Refining a minibinder against FliW

A tyrosine in a loop near the N terminus of the flagellar assembly factor FliW offers a binder both an aromatic ring to pack against and backbone groups for hydrogen bonds. It belongs to a broad site of mixed hydrophobic and polar residues, across which a 67-residue minibinder lays three helices. All structures and binding outcomes described here are computer predictions, with no measurement behind them.

Target sequence: MNTRYFGDVPVDEKEIITFDSGIFGFEDKTKYMLLSFLDESGESSEDLFMCLQSTEDPDLAFIVMNPYFICADYNPYQMDEKFLSEIHLGQQTKHTVYCIAVVRDRFEDSTINLKCPIIINLENRQAKQFILEDSDYSMRHPVAERED

Starting binder: SRANFSEAEIRAMRERAGANRALSREEIRRGSDRIIRFFRRRLEELGLDPAQLPDPLERASGLEPRQ

Here is the predicted structure of the unmutated complex.
């Protein structure tokens, strides 16, 4: 697949992540793959940012970040439990949590959407983006402000 | 809480998610700088002039849900 930002990237169907109802604003795209920005050298033991690349639109991708790097007390589970069941996520299910980041040239201008986490069930590769409607989390939390 | 999960339940779910300790501001800055360098290199490989394009990271960084 010739992607806008990563060039030619092989699509491994076994690694495709399927979003229930897609990503807000892009609901007609439901299939994504995670790409590492560290593939070329492997110089870090941690992937701070990942890319969530649409497999349906080569021009559509999101930079995502583990929100716990910014906010150790982050609670993405402030929702009706029934919404987690839509991706078959129980309390013992292996999963990951990402938030969409906007990375700017000036670090102080970069933000993370703490209000709308993406939860990926790692056991079945189903994902969903949630809205933490009752939380005080910001959709544009500055990444330079680590405390919450 | 709307979800009514206990503190013990939230802790267990965080462990299943592989929650990490918070990183320093400088660690996050280094990660951000790495992303910027990645995209600059990509634009050069494509023969595109970064100074003449809209910020290429805006679309790749994601949008608010209602954009």
């Amino acid at each position: 697949m010739n992607t806008r930002y990563f060039g030619d990237v092989p699509v491994d169907e076994k690694e495709i992540i399927t979003f229930d109802s897609g990503i807000f604003g892009f609901e007609d795209k439901t299939k994504y793959m995670l790409l590492s920005f560290l593939d070329e050298s492997g110089e870090s033991s941690e992937d701070l940012f990942m890319c969530l690349q649409s497999t349906e639109d080569p021009d559509l991708a999101f930079i995502v970040m583990n929100p716990y790097f910014i906010c150790a007390d982050y609670n993405p589970y402030q929702m009706d439990e029934k919404f987690l069941s839509e991706i078959h996520l129980g309390q013992q299910t292996k999963h990951t949590v990402y938030c969409i980041a906007v990375v700017r040239d000036r670090f102080e201008d970069s933000t993370i959407n703490l209000k709308c986490p993406i939860i990926i069930n790692l056991e079945n590769r189903q994902a969903k983006q949630f809205i933490l409607e009752d939380s005080d989390y910001s959709m544009r939390h500055p990444v330079a402000e680590r405390e919450d | 809480s709307r979800a009514n999960f206990s503190e013990a339940e939230i802790r267990a779910m965080r462990e299943r998610a592989g929650a990490n300790r918070a990183l320093s501001r400088e660690e996050i800055r280094r990660g951000s700088d790495r992303i910027i360098r990645f995209f600059r290199r990509r634009l050069e490989e494509l023969g595109l002039d970064p100074a003449q394009l809209p910020d290429p990271l805006e679309r790749a960084s994601g949008l608010e849900p209602r954009q």

Each step makes one or two swaps in the current lead, the best design up to that point. Swaps always refer to binder residues.

Step 1. Glu9Gln and Ile10Val, both in helix 1, are together predicted to boost binding, and both are kept. Binder residue 9 loses its charge and its hydrogen bond to target Gln91 but still rests against it, while the smaller valine keeps isoleucine's contact with target Asn75. Elsewhere, binder Phe38 reaches target Tyr5, and binder Arg2 loses its salt bridge to target Asp134. These contacts do not clearly explain the gain.

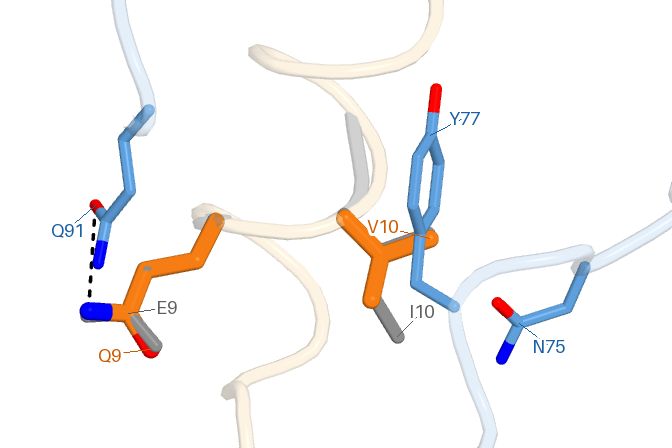
Glu9Gln and Ile10Val beside target Asn75, Tyr77 and Gln91, with old side chains gray, new ones orange and target residues blue. Only one of the repeated predictions is pictured each time, with dashes for its possible hydrogen bonds; the text goes by what most predictions agree on, which may be fewer bonds.

Step 2. With Pro56Tyr in helix 3, predicted affinity is higher, and this design becomes the current lead. Like the proline, the tyrosine lies against target Tyr5, but it adds a hydrogen bond to the backbone of target Arg4. Binder Arg59 also gains a backbone hydrogen bond to target Tyr5. A closer hold on this loop may explain the result, and removing a proline may also suit the helix.

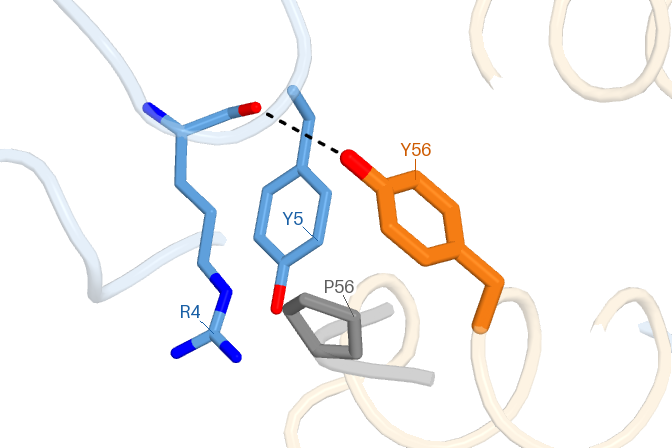
Pro56Tyr near target Arg4 and Tyr5, with the old binder laid onto the new pose.

Step 3. Glu58Ala and Ala60Leu in helix 3 score below the current lead and are dropped. Alanine at 58 gives up a salt bridge to target Arg104. Leucine at 60 keeps the contact with target Tyr5 and extends to target Ala61 and Ile63, while binder Ile35 and Phe39 lose touch with that isoleucine. Either the missing charge pair or crowding by leucine could be responsible.

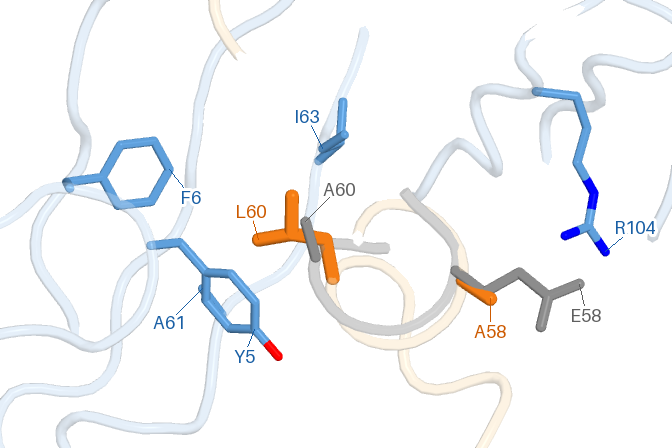
Glu58Ala and Ala60Leu with target Tyr5, Phe6, Ala61, Ile63 and Arg104.

Step 4. Arg25Phe in helix 2 and Leu57Thr in helix 3 are predicted to diminish binding greatly, so neither is kept. The arginine lay against target Phe107 and formed salt bridges with target Glu108 and Glu147. Phenylalanine cannot pair with these acids and settles against target Ala144 and Arg146. Threonine trades leucine's packing along target Val103, Arg104 and Asp105 for a hydrogen bond to the Val103 backbone. Both losses are plausible causes, and this step cannot separate them.

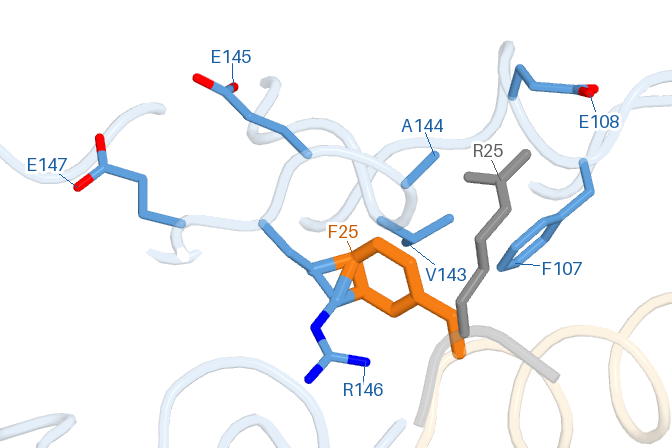
Arg25Phe with target Phe107, Glu108 and the stretch from Val143 to Glu147.

Step 5. Leu57Gly alone is predicted to bind worse, and the leucine stays. Having no side chain, glycine leaves target Val103, Arg104 and Asp105 and only grazes the neighbouring strands. The leucine's packing therefore appears useful, although glycine's flexibility could also loosen helix 3.

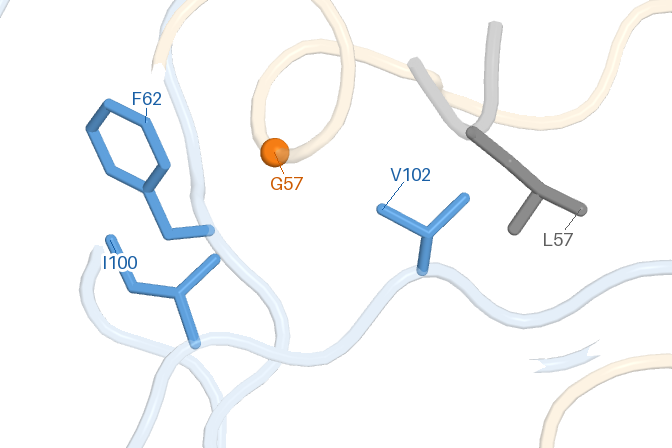
Leu57Gly near target Phe62, Ile100 and Val102, with the old binder superimposed on the new pose.

Step 6. Arg2Leu, in the binder's opening loop, leaves predicted affinity about the same and is not adopted. The arginine has no stable partner in the current lead, and leucine merely brushes target Met79. A side chain so loosely engaged probably has little to lose by changing from charged to nonpolar.

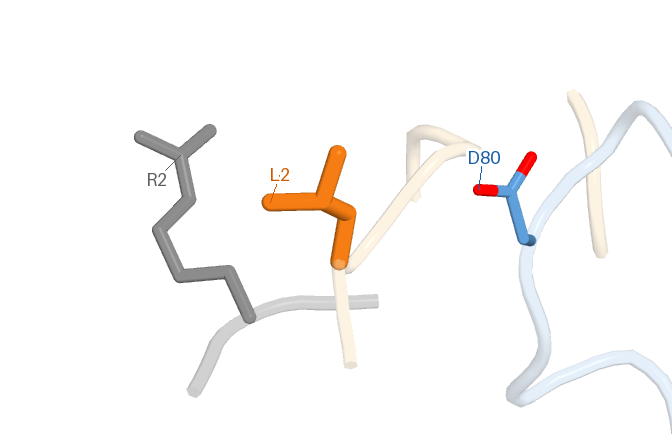
Arg2Leu near target Asp80, with the old binder laid onto the new pose.

Step 7. Arg16Tyr in helix 1 and Arg21Met in the following loop score far below the current lead, and both are discarded. Tyrosine keeps contact with target Gln92 and Lys94, adding Thr93 and a backbone pairing with target His95, but loses arginine's hydrogen bond to the Gln92 backbone. Binder residue 21 only skims target Phe69 before and after. The binder also shifts on the target, and its Met13 loses a backbone hydrogen bond to target Tyr77. That displacement may explain the drop, but it cannot be assigned to either swap.

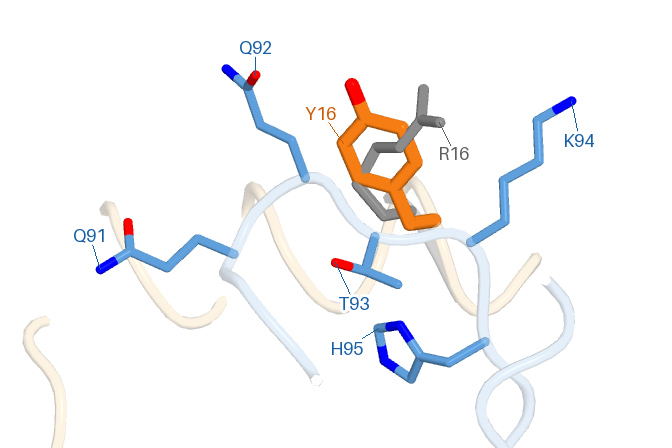
Arg16Tyr beside the target segment from Gln91 to His95.

Step 8. Gln9Glu, which restores the starting residue, scores about level with the current lead, so glutamine remains. In this comparison both amide and acid touch target Gln91 and hydrogen-bond to it. Charge seems unimportant here, which hints that Ile10Val mattered more in step 1, though this is indirect evidence.

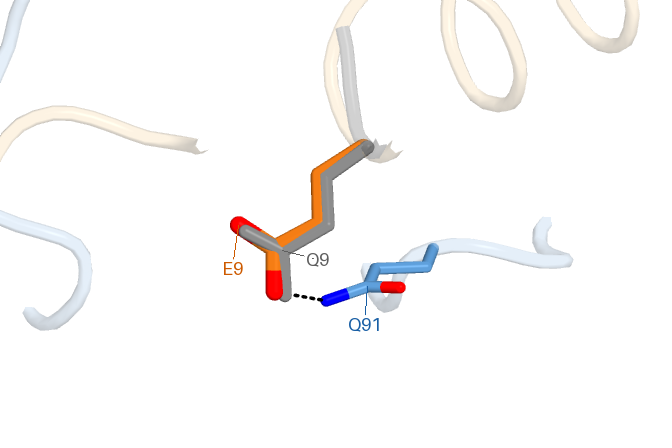
Gln9Glu next to target Gln91.

Step 9. Glu58Ala on its own makes little difference to predicted binding and is not carried forward. The salt bridge to target Arg104 disappears again, leaving only a glancing contact. Surface charge pairs often contribute little because water solvates the separated partners well. The decline in step 3 thus points to Ala60Leu, alone or in combination with this swap.

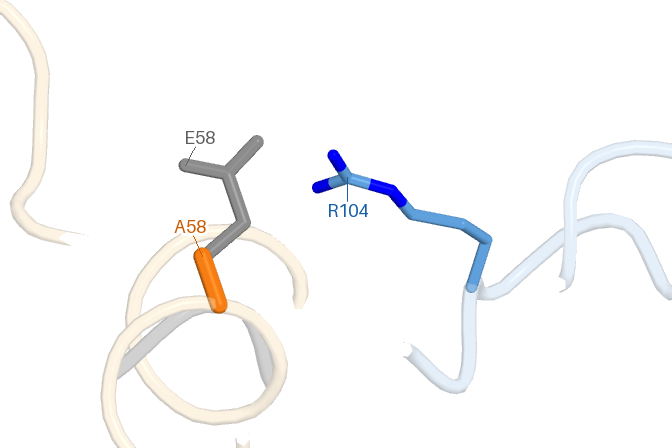
Glu58Ala next to target Arg104.

Step 10. With Arg34Asn in helix 2 and Arg59Met in helix 3, predicted affinity is essentially unchanged, and the current lead stands. Asparagine replaces salt bridges to target Asp39 and Asp47 with a hydrogen bond to Asp47. Methionine removes a positive charge close to target Arg4, packs against that residue and preserves the backbone hydrogen bond to target Tyr5. A loss and a gain may cancel, or both may be small.

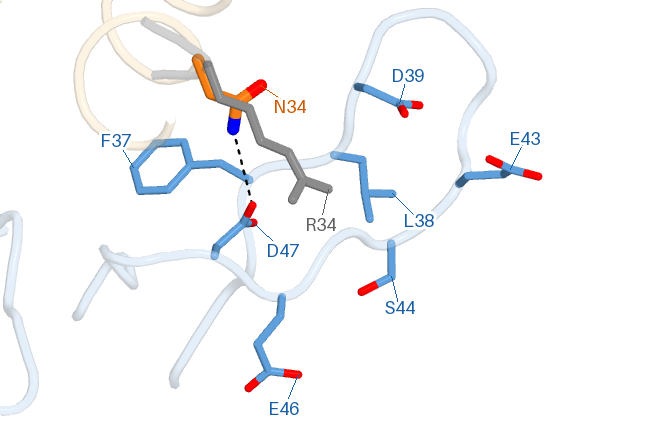
Arg34Asn among target residues including Asp39, Glu43 and Asp47.

Step 11. Arg34Glu and Arg59Asn are predicted to bind about as well as the current lead and are set aside. Glutamate abandons the contacts with target Asp39, Glu43 and Asp47 and scarcely reaches target Leu38. Asparagine relieves the like-charge approach to target Arg4 but loses the hydrogen bond to target Tyr5. Since even a charge reversal is tolerated in this pair, neither binder arginine looks essential.

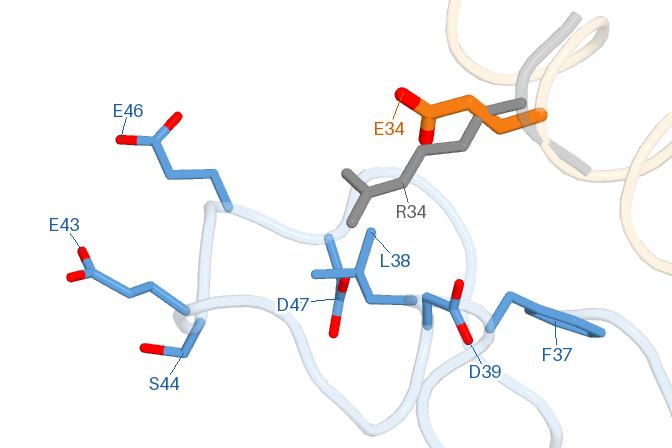
Arg34Glu with target residues including Leu38, Asp39, Glu43 and Asp47.

Step 12. Leu57Asp is predicted to diminish binding sharply and is rejected. Aspartate touches target Val102 and gains a salt bridge to target Arg140, but forfeits the packing along target Val103 to Asp105. The new charge pair probably cannot repay both that loss and the cost of stripping water from a carboxylate. Together with glycine, and less directly threonine, this suggests that position 57 needs a sizeable nonpolar side chain.

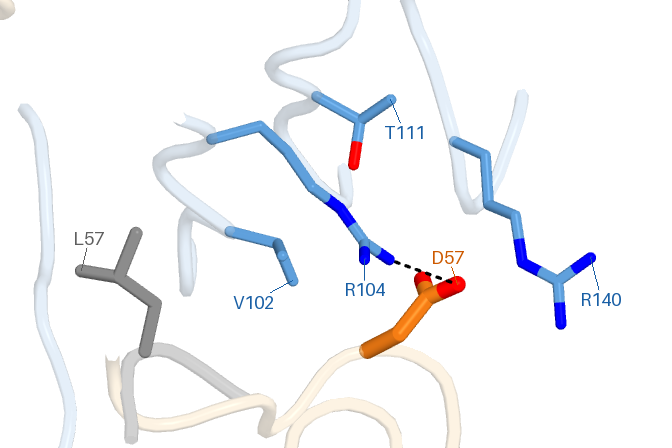
Leu57Asp with target Val102, Arg104, Thr111 and Arg140, the old binder overlaid on the new pose.

Step 13. Ala60Met scores about the same as the current lead, which keeps its alanine. Methionine retains target Tyr5, adds target Ala61 and Ile63, and pairs its backbone with that of Ile63. Unlike leucine in step 3, it leaves the helix 2 contacts with Ile63 intact, perhaps because an unbranched chain fits more easily. Its gains may be offset, since binder Glu58 loses its salt bridge and binder Arg59 its hydrogen bond.

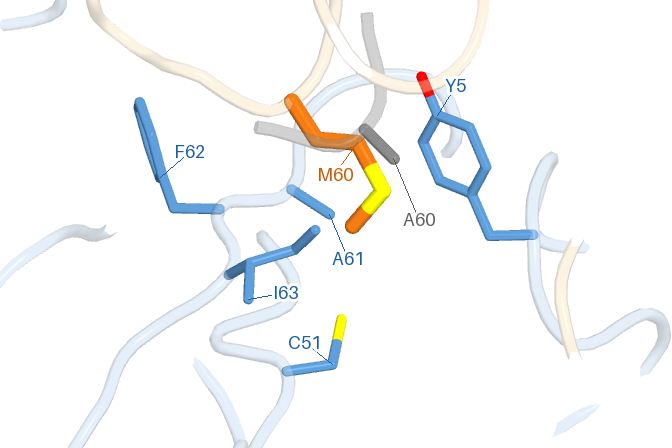
Ala60Met with target Tyr5, Cys51, Ala61, Phe62 and Ile63.

Step 14. Met13Leu in helix 1 and Ile28Phe in helix 2 give lower predicted affinity, and neither is retained. Leucine still meets target Tyr77 and Gln91, but its backbone hydrogen bond moves from Tyr77 to target His95. Phenylalanine keeps target Phe107 and exchanges Val143 for the target's Leu48, Met65, Phe69 and Ile70. Meanwhile binder Ile35 loses target Ile63 and Val103. The larger ring may disturb the seating of helix 2, although the swap at 13 could also be responsible.

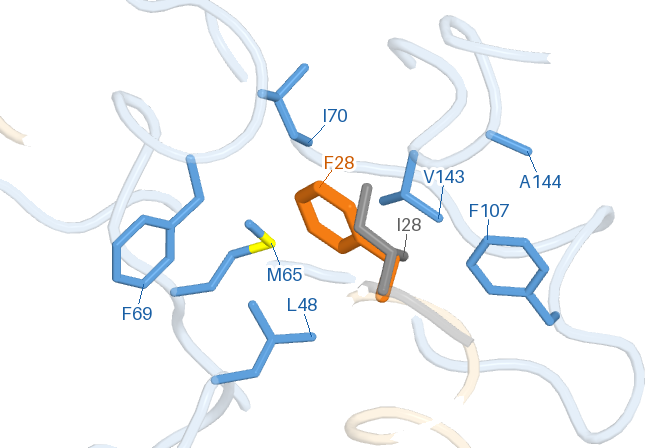
Ile28Phe among target residues including Leu48, Met65, Phe69, Ile70 and Phe107.

Step 15. Ser61Thr at the end of helix 3 and Gly62Phe just beyond it are predicted to bind worse, leaving the current lead in place. Threonine extends serine's contact with target Val102 to target Ile63 and Val103, but loses the hydrogen bond to the Val103 backbone. The new ring, like the glycine before it, hardly engages the target. The cost could come from the missing hydrogen bond or from losing glycine's freedom to turn the chain.

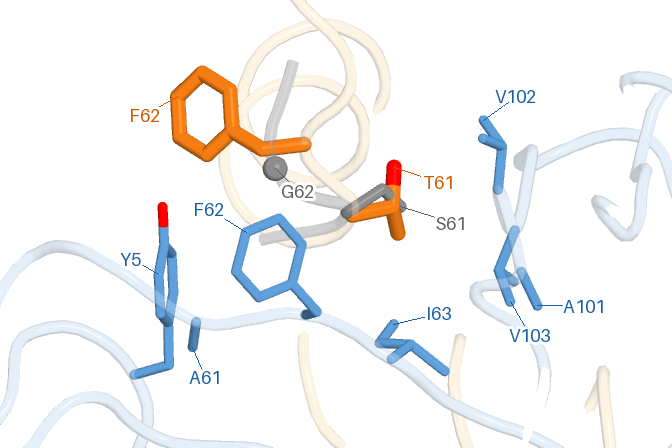
Ser61Thr and Gly62Phe with target residues including Phe62, Ile63, Val102 and Val103.

Step 16. Asn20Phe, in the loop between helices 1 and 2, is predicted to boost binding and is kept. Asparagine touched only target Phe69, whereas phenylalanine spreads across target Asn66, Tyr68 and Phe69. A nonpolar ring plausibly covers this aromatic patch better than a small amide does. Binder Arg16 also gains a backbone pairing with target His95, which may contribute.

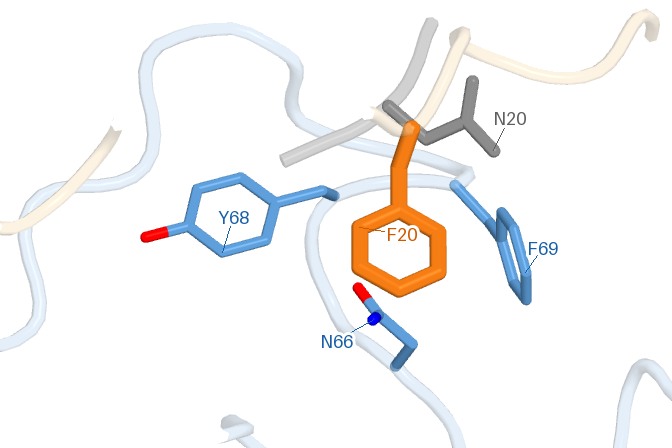
Asn20Phe beside target Asn66, Tyr68 and Phe69.

The best design carries Glu9Gln, Ile10Val, Asn20Phe and Pro56Tyr, and it is predicted to bind far better than the starting binder.

Final binder: SRANFSEAQVRAMRERAGAFRALSREEIRRGSDRIIRFFRRRLEELGLDPAQLPDYLERASGLEPRQ

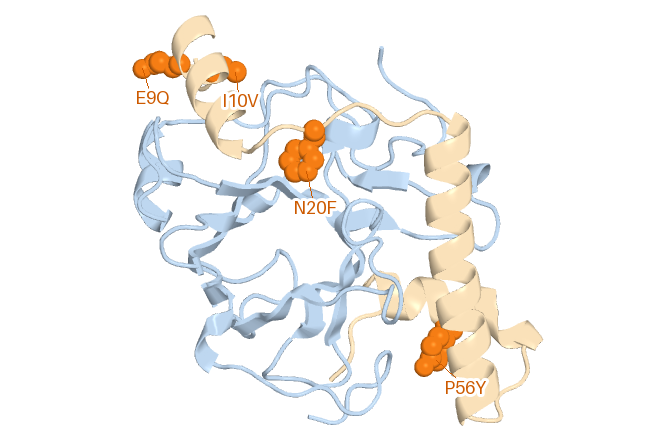
The final complex, with the target pale blue, the binder pale orange and side chains that differ from the start as orange spheres.

Against FliW, the predictions favor aromatic side chains beside the target's own rings: phenylalanine at binder position 20 for target Tyr68 and Phe69, and tyrosine at 56 for target Tyr5 and the Arg4 backbone. They also favor leucine at 57, along target Val103 to Asp105. Binder Ile35, Phe38 and Phe39 form a modelled hydrophobic face around target Phe37, though they were never swapped. Binder positions 2, 9, 34, 58 and 59 appear tolerant of changes in charge.

The predictions argue against glycine or an acid at 57, and probably leucine at 60. They also favor retaining binder Met13, Arg16, Arg21, Arg25, Ile28, Ser61 and Gly62, with the caution that these were changed only in pairs. Added bulk seems best avoided wherever it displaces existing packing or a hydrogen bond to the target backbone without a compensating gain.